# Reading a minibinder's interface with an archaeal DUF2203 protein

The binder covers a long surface of its target, a DUF2203 domain-containing protein from Archaea. At one end, target helices present leucine, isoleucine and threonine side chains among charged neighbours. At the other, strands and loops offer aspartates, arginines and a phenylalanine. The binder has 68 residues, arranged as two helices joined by a loop.

Target sequence: MTEYPYFDLNTARQLLPWLRNKLSEMKKIKYLTEEALMKGDKEALIQYTIQIDRIVKEITQKGIIIRDPDMGLVDFPAVINNRPAYLCWKIDEKDIEFWHYAEEGFRGRKKINGKEDILALT

Starting binder sequence: GLTPLERRLFRLLRRFMKALYENAIEYYEAYADDGDEEIDEYWRELKRRLRRMLRALRRFVRRAERER

A model of the two together, with the target as the first chain:
């Protein structure tokens, strides 16, 4: 049994430029896939299938959870206030500013205010 | 017609699209109980997007199999 990776604010924020790029690529390829389906472009569909598989694996292998690929919503596993939680981010947000406990999901999203005990990776 | 490899790749595409959208749908469904109309409408829209994509892929595959 492997341990799940977890993040703190610093480690999650360091990945944002890379993650923005990957989520943007995935969104573009989904759009191009729809276009290729309408055109009957078989060779393009083969390529887009390979690219989607690669992008999803790259993101998930870092321990990032893709919650909504259209909204660009991801969760970074974390431990906050000694409980399982997620640092929560959407691609249209400038930085990671929200979190929620694991059992609450998106509805329980709270703004980080500095009083949270976010377990550090050191 | 489609080769066996091509058929496998398009089945993989279908599985990817289903997994991505169904994970999102399940995520919102698990927390979409309290009369939040915006979440409920978005959740229904995700279902429509998945349905449209799967229909388009099915039509593509059927057409490609008939062409000779």
């Amino acid at each position: 049994m492997t341990e799940y990776p977890y993040f703190d604010l610093n480690t999650a924020r360091q990945l944002l430029p890379w993650l923005r790029n990957k989520l943007s690529e995935m969104k573009k390829i989904k759009y191009l896939t729809e276009e290729a389906l309408m055109k009957g472009d078989k060779e393009a569909l083969i390529q887009y299938t390979i690219q989607i598989d690669r992008i999803v694996k790259e993101i998930t292998q870092k321990g990032i959870i893709i919650r909504d690929p259209d909204m660009g919503l991801v969760d970074f596993p974390a431990v906050i206030n000694n409980r399982p939680a997620y640092l929560c981010w959407k691609i249209d947000e400038k930085d990671i500013e929200f979190w929620h406990y694991a059992e609450e999901g998106f509805r329980g999203r709270k703004k980080i205010n500095g009083k949270e005990d976010i377990l550090a990776l050191t | 017609g489609l080769t066996p490899l091509e058929r496998r790749l398009f089945r993989l595409l279908r599985r990817f699209m289903k997994a991505l959208y169904e994970n999102a749908i399940e995520y919102y469904e698990a927390y979409a109980d309290d009369g939040d109309e915006e979440i409920d409408e978005y959740w229904r829209e995700l279902k429509r997007r998945l349905r449209r994509m799967l229909r388009a892929l099915r039509r593509f595959v059927r057409r490609a199999e008939r062409e000779r």

All structures and binding outcomes here come from computation rather than measurement. Each mutant is built on and compared with the baseline, the best design so far, beginning with the starting binder. Substitutions are always in the binder.

## p.Tyr42Met

What happens when methionine replaces Tyr42 in the binder's second helix?

Result: The mutant is a much poorer predicted binder. Tyr42 hydrogen-bonds to target Asp68 and rests against target Asp68 and Met71. Methionine lacks both the ring and the hydroxyl, but the mutant cannot be placed reliably on the target, so its contacts are unknown. The baseline stays.

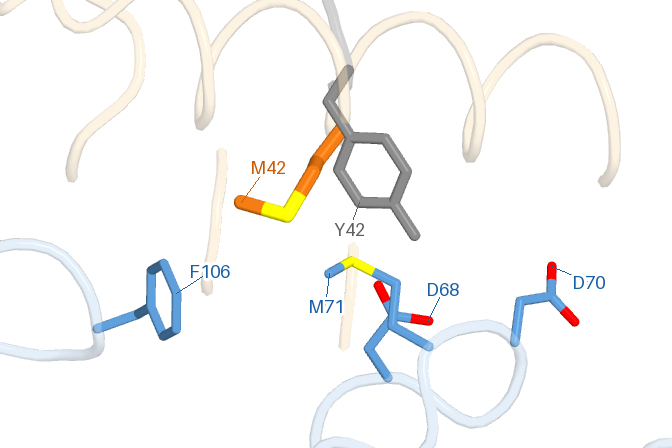
The p.Tyr42Met site with target Asp68, Asp70, Met71 and Phe106, showing the old side chain in gray, the new in orange and target residues in blue. Here and below, any dashes link polar atoms that lie close in one sampled model; a bond that most other predictions lack is treated as absent in the text.

## p.Leu2Arg

How does arginine fare in place of Leu2, near the binder's amino terminus?

Result: This substitution is predicted to impair binding severely. Leu2 only grazes target Lys42, and the mutant has no dependable bound arrangement. Repulsion between arginine and lysine is conceivable, but so marginal a contact does not explain so large a loss. Leu2 is kept.

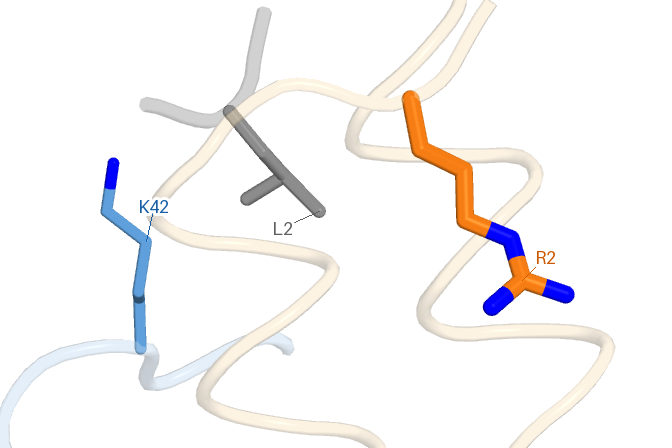
The p.Leu2Arg mutant laid onto the earlier design's pose, beside target Lys42.

## p.Leu5Tyr and p.Leu9Ile

What follows when the first helix takes tyrosine at position 5 and isoleucine at 9?

Result: The pair makes a better predicted binder and becomes the baseline. Ile9 keeps leucine's contact with target Ile46 and adds target Thr49. Tyr5 brushes target Ile46 and Ile50, where Leu5 has no lasting contact. Elsewhere, binder Leu12 reaches target Asp53, and binder Asn23 hydrogen-bonds to the backbone of target Ile66. A closer fit along the target helix may account for the gain, though neither substitution is tested alone.

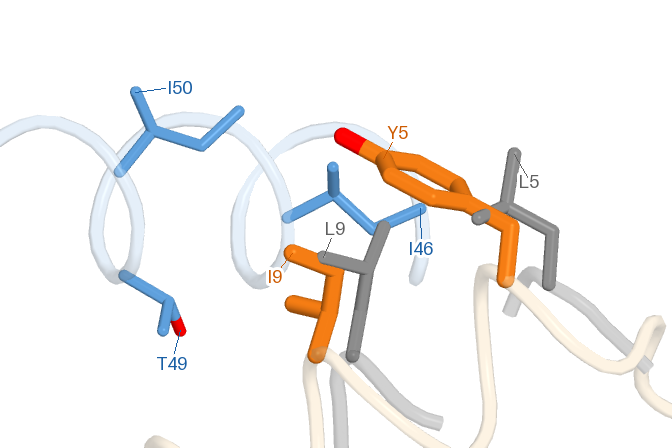
The p.Leu9Ile and p.Leu5Tyr sites with target Ile46, Thr49 and Ile50.

## p.Leu12Ile and p.Leu46Ser

What if a leucine changes in each helix, to isoleucine at 12 and serine at 46?

Result: Predicted binding is about the same, and the baseline holds. Like leucine, Ile12 lies against target Thr49 and Asp53, suggesting that either shape fits. Ser46 gives up only a faint contact with target Asp70. Other contacts shift, including loss of the hydrogen bond from binder Tyr21 to target Asp70, with no evident net cost.

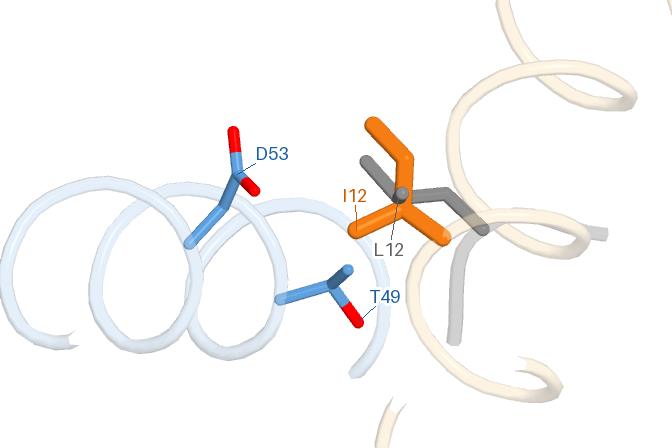
The p.Leu12Ile site with target Thr49 and Asp53.

## p.Ala32Arg and p.Tyr42Glu

How does arginine at loop position 32 combine with glutamate at 42 in the second helix?

Result: The mutant is a comparable predicted binder and is not carried forward. Arg32 loses alanine's light touch on target Arg107. Glu42 still meets target Met71, but trades the hydrogen bond to target Asp68 for a close approach of like charges. New contacts from binder Leu46 to target Asp68 and Asp70 may offset that normally unfavorable exchange.

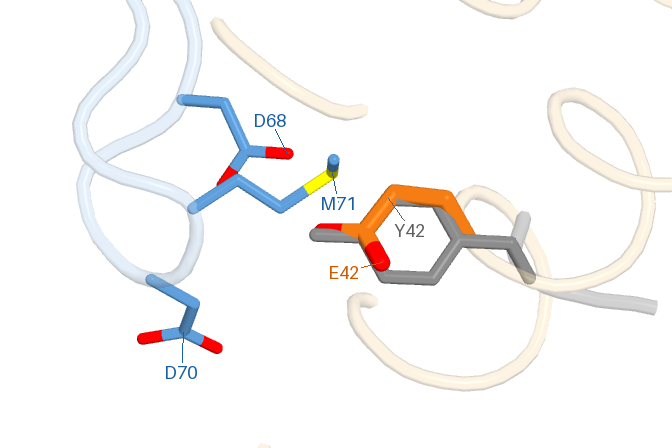
The p.Tyr42Glu site with target Asp68, Asp70 and Met71.

## p.Tyr42Ile

What does isoleucine do at that same second-helix position?

Result: It is predicted to impair binding, so Tyr42 remains. Ile42 holds neither target Asp68 nor Met71, and binder Tyr21 switches its hydrogen bond from target Asp70 to Glu34. Taken with the methionine and glutamate mutants, this may mean that position 42 prefers a side chain with a polar tip, although glutamate is tested only alongside another substitution.

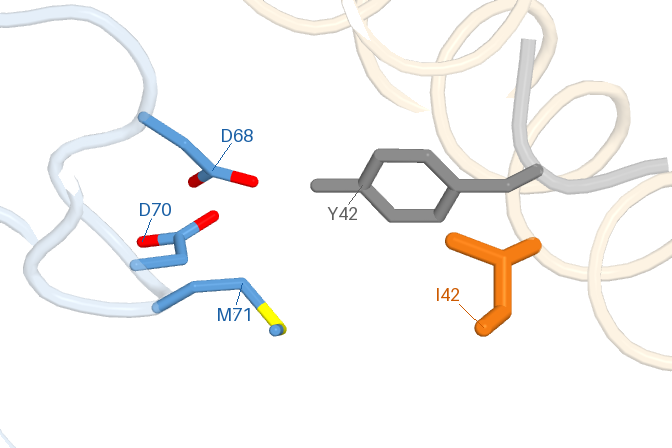
The p.Tyr42Ile site with target Asp68, Asp70 and Met71.

## p.Tyr31Gly

What comes of exchanging Tyr31, in the binder's connecting loop, for glycine?

Result: The mutant is a better predicted binder and takes over as the baseline. Tyr31 leans on target Glu103, Glu104 and Gly105, whereas Gly31 only skims that loop. Nearby, binder Tyr27 gains a hydrogen bond to target Asp75 and contact with target His100, and its hydrogen bond to target Phe106 now runs backbone to backbone. Glycine's small size and flexibility plausibly let Tyr27 settle more closely.

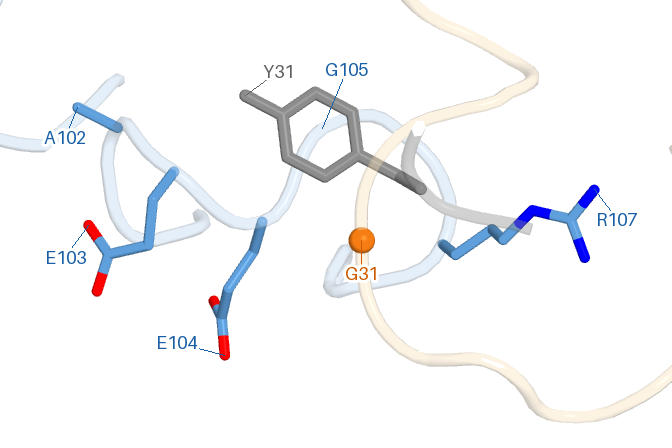
The p.Tyr31Gly site with target Glu103, Glu104, Gly105 and Arg107.

## p.Leu20Met and p.Tyr27His

How does the design respond to methionine at 20 and histidine at 27, both in the first helix?

Result: Little changes in predicted binding, and neither substitution is retained. Met20 keeps target Pro69 and also reaches target Lys30. His27 loses tyrosine's contact with target Leu73 and its hydrogen bonds to target Asp75 and His100. It still sits among target Arg67, His100, Gly105 and Phe106 with the backbone hydrogen bond intact. The smaller ring may suffice, or Met20 may compensate.

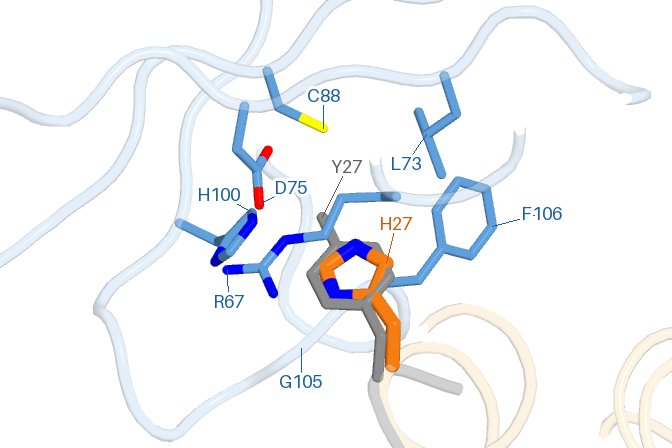
The p.Tyr27His site with target Arg67, Leu73, Asp75, His100 and Phe106.

## p.Tyr28Ile and p.Ala30Tyr

What is the effect of isoleucine at 28, late in the first helix, with tyrosine at loop position 30?

Result: Together they give a poorer predicted binder, leaving the baseline in place. Tyr28 hydrogen-bonds to target Asp68, nestles against target Leu73 and Phe106, and bonds through its backbone to target Arg107. Ile28 sustains none of this, while Tyr30, like alanine, hardly engages the target. Losing Tyr28 is the likelier cause, though it is not isolated.

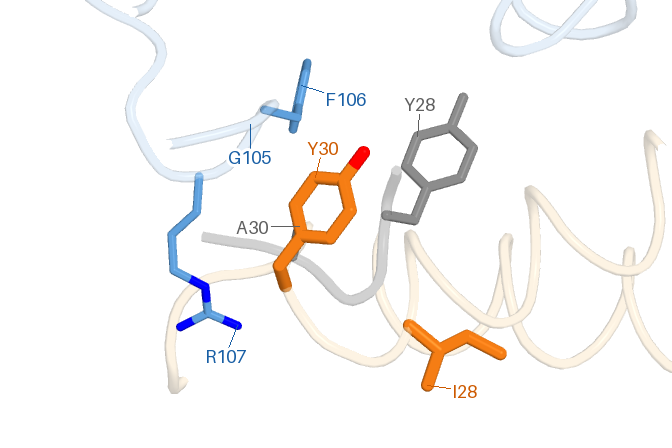
The p.Tyr28Ile and p.Ala30Tyr sites with target Gly105, Phe106 and Arg107, the old binder laid onto the new pose.

## p.Ala32Asp and p.Phe60Arg

What happens with aspartate at loop position 32 and arginine at 60 in the second helix?

Result: The pair is predicted to impair binding greatly and is set aside. Asp32, like alanine, barely reaches target Arg107. Phe60 covers target Leu37, Gly40, Lys42 and Leu45. Arg60 keeps the packing on target Gly40 and hydrogen-bonds to the backbone of target Leu37 and Met38. These polar bonds probably cannot replace a ring shielding nonpolar surface, although Asp32 may contribute to the loss.

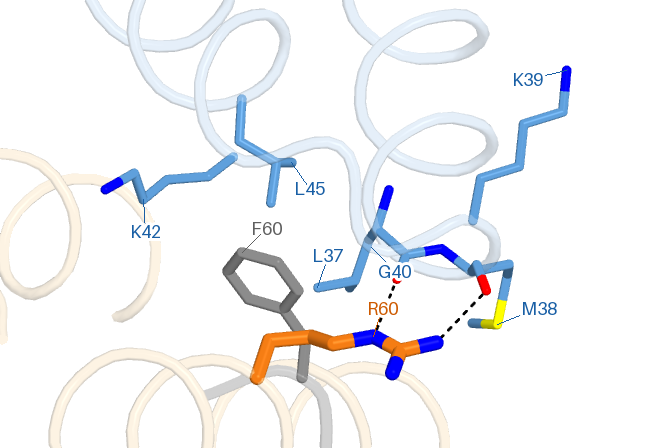
The p.Phe60Arg site with target Leu37, Met38, Gly40, Lys42 and Leu45.

## p.Ala32Arg and p.Ala56Arg

What if arginine replaces alanine at both loop position 32 and second-helix position 56?

Result: Predicted binding is essentially unchanged, so the baseline stands. Arg32 makes fuller contact with target Arg107 than alanine does, though both carry positive charge. Arg56 lies against target Met38 instead of Leu37. Both sites appear to have room for a long side chain, with no net benefit from the pair.

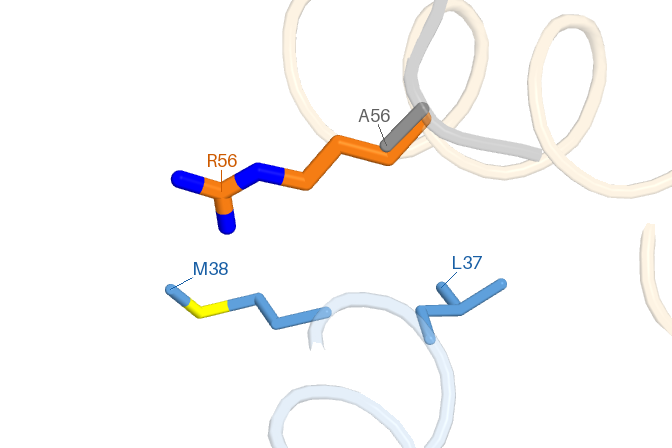
The p.Ala56Arg site with target Leu37 and Met38.

## p.Gly35Glu and p.Arg49Lys

How do glutamate at loop position 35 and lysine at 49 in the second helix affect the design?

Result: This mutant is a similar predicted binder and is not adopted. Lys49 preserves arginine's salt bridge to target Asp70 and adds one to target Glu34. Glu35 brushes target Arg107, where glycine has no steady partner, but binder Asp34 loses its salt bridge to that arginine. The electrostatic gains and losses may cancel.

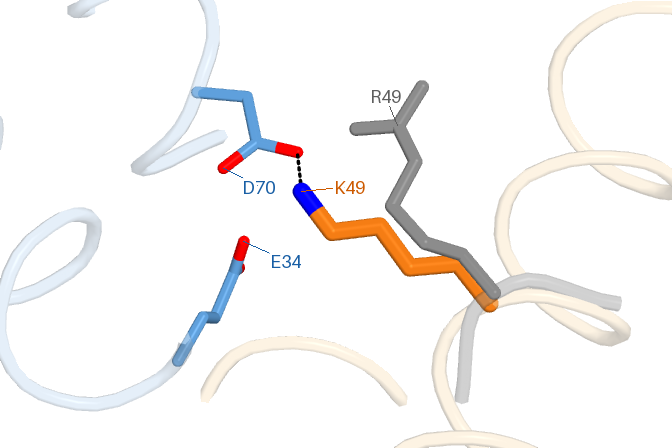
The p.Arg49Lys site with target Glu34 and Asp70.

## p.Ala24Arg and p.Gly31Tyr

What follows from arginine at 24 in the first helix and a return to tyrosine at loop position 31?

Result: The combination is a poorer predicted binder and is dropped. Ala24 only grazes target Arg67 and Asp68, whereas Arg24 forms salt bridges with target Asp68 and Asp70. Tyr31 rests on target Phe106, but binder Tyr27 loses its packing against target His100, and binder Tyr21 its hydrogen bond to target Lys30. Undoing the favorable glycine substitution could explain the decline, so the effect of Arg24 itself is uncertain.

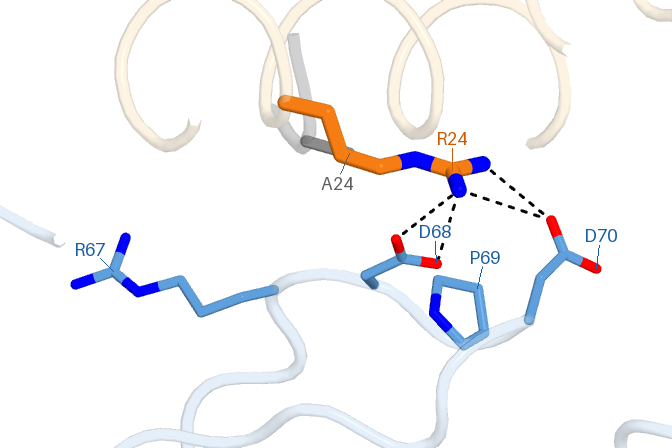
The p.Ala24Arg site with target Arg67, Asp68, Pro69 and Asp70.

## p.Glu6Tyr and p.Tyr28Val

What do tyrosine at 6 and valine at 28, at opposite ends of the first helix, do together?

Result: They are predicted to impair binding sharply, and the baseline is kept. Tyr6 touches target Lys42 but cannot reproduce glutamate's salt bridge. Val28 gives up tyrosine's hydrogen bonds and its packing on target Asp68, Leu73 and Phe106, leaving a slight contact with target Arg107. Binder Phe10 also slips off target Lys42 and Leu45. Either substitution, or both, could be responsible.

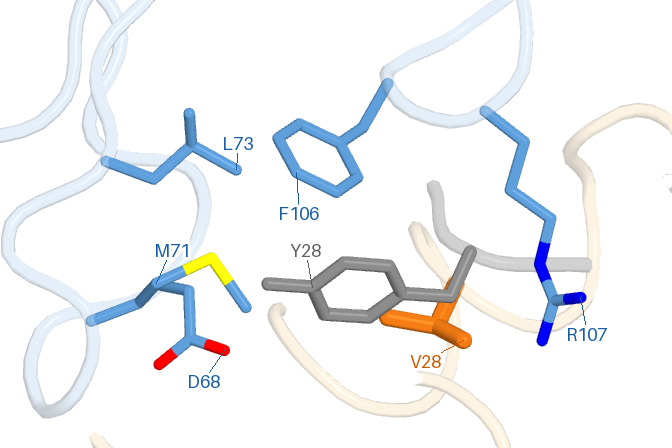
The p.Tyr28Val site with target Asp68, Leu73, Phe106 and Arg107.

## p.Leu2Tyr

How does tyrosine fare at position 2, just ahead of the first helix?

Result: The mutant is a far poorer predicted binder, so Leu2 stays. Tyr2 makes firmer contact with target Lys42 than leucine does. Farther along, binder Phe16 loses target Ile52 and Val56, while binder Met17 gains target Lys30 and Glu34. Charge repulsion cannot account for both the arginine and tyrosine outcomes, and the local contacts leave this sensitivity unexplained.

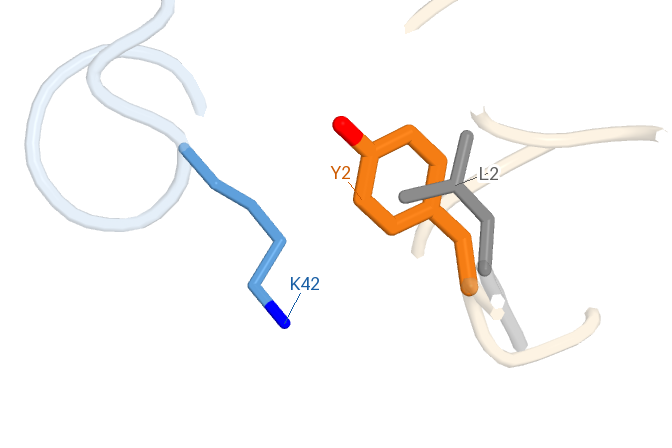
The p.Leu2Tyr site with target Lys42.

## p.Phe16Ile and p.Met53Phe

What happens with isoleucine at 16 in the first helix and phenylalanine at 53 in the second?

Result: The pair is predicted to improve binding and joins the baseline. Ile16 keeps target Ile52 and Asp53 but no longer reaches target Val56. Phe53 retains methionine's contact with target Glu34 and adds target Leu37, a suitable nonpolar partner for a ring. Binder Met17 also gains target Lys30 and Glu34. Redistributing bulk between the helices may improve the fit, but neither substitution can be credited alone.

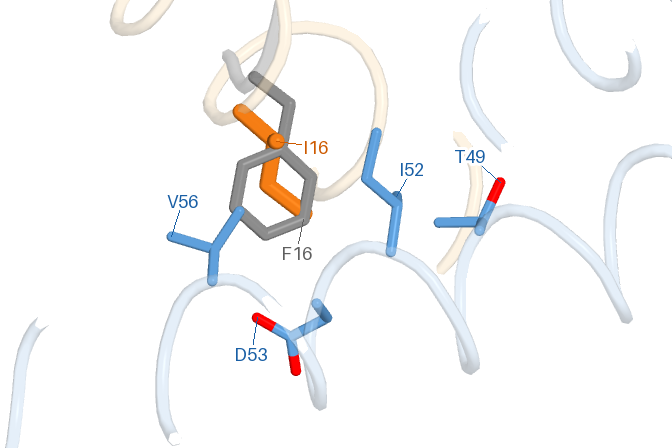
The p.Phe16Ile site with target Thr49, Ile52, Asp53 and Val56.

## What the target wants from a binder

The best design carries p.Leu5Tyr, p.Leu9Ile, p.Phe16Ile, p.Tyr31Gly and p.Met53Phe. It is a far better predicted binder than the start, with a confidently modelled interface.

Final binder sequence: GLTPYERRIFRLLRRIMKALYENAIEYYEAGADDGDEEIDEYWRELKRRLRRFLRALRRFVRRAERER

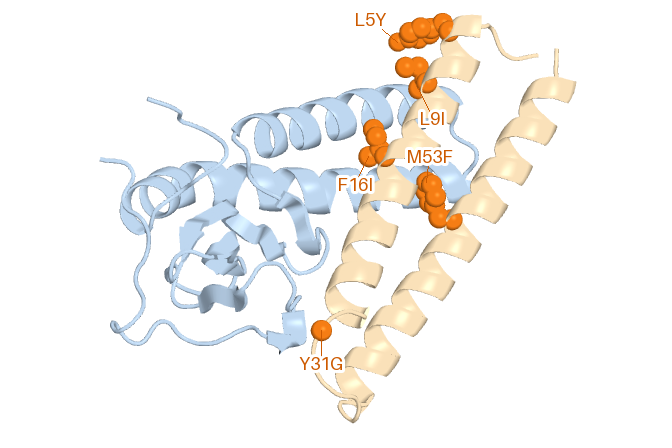
The whole final complex, with the target pale blue, the binder pale orange and side chains that differ from the start as orange spheres.

Against the target's helices, the predictions favor nonpolar side chains. Binder Ile9, Phe10, Leu13 and Ile16 follow the stretch from target Leu45 to Asp53, while binder Phe53, Leu57 and Phe60 gather around target Leu37. Complementary charges border this surface, with binder Glu6, Asp40 and Arg49 meeting target Lys42, Arg107 and Asp70, respectively.

At the target's strands and loops, they favor rings that can hydrogen-bond: tyrosine or perhaps histidine at binder position 27, and tyrosines at 28 and 42 facing target Asp68. Glycine is preferred to tyrosine at binder position 31.

The predictions argue against arginine or tyrosine at binder position 2 and methionine or isoleucine at 42. Paired substitutions also suggest avoiding isoleucine or valine at 28, arginine at 60 and possibly tyrosine at 6. Added salt bridges or hydrogen bonds do not ensure better predicted binding, especially when existing packing is lost.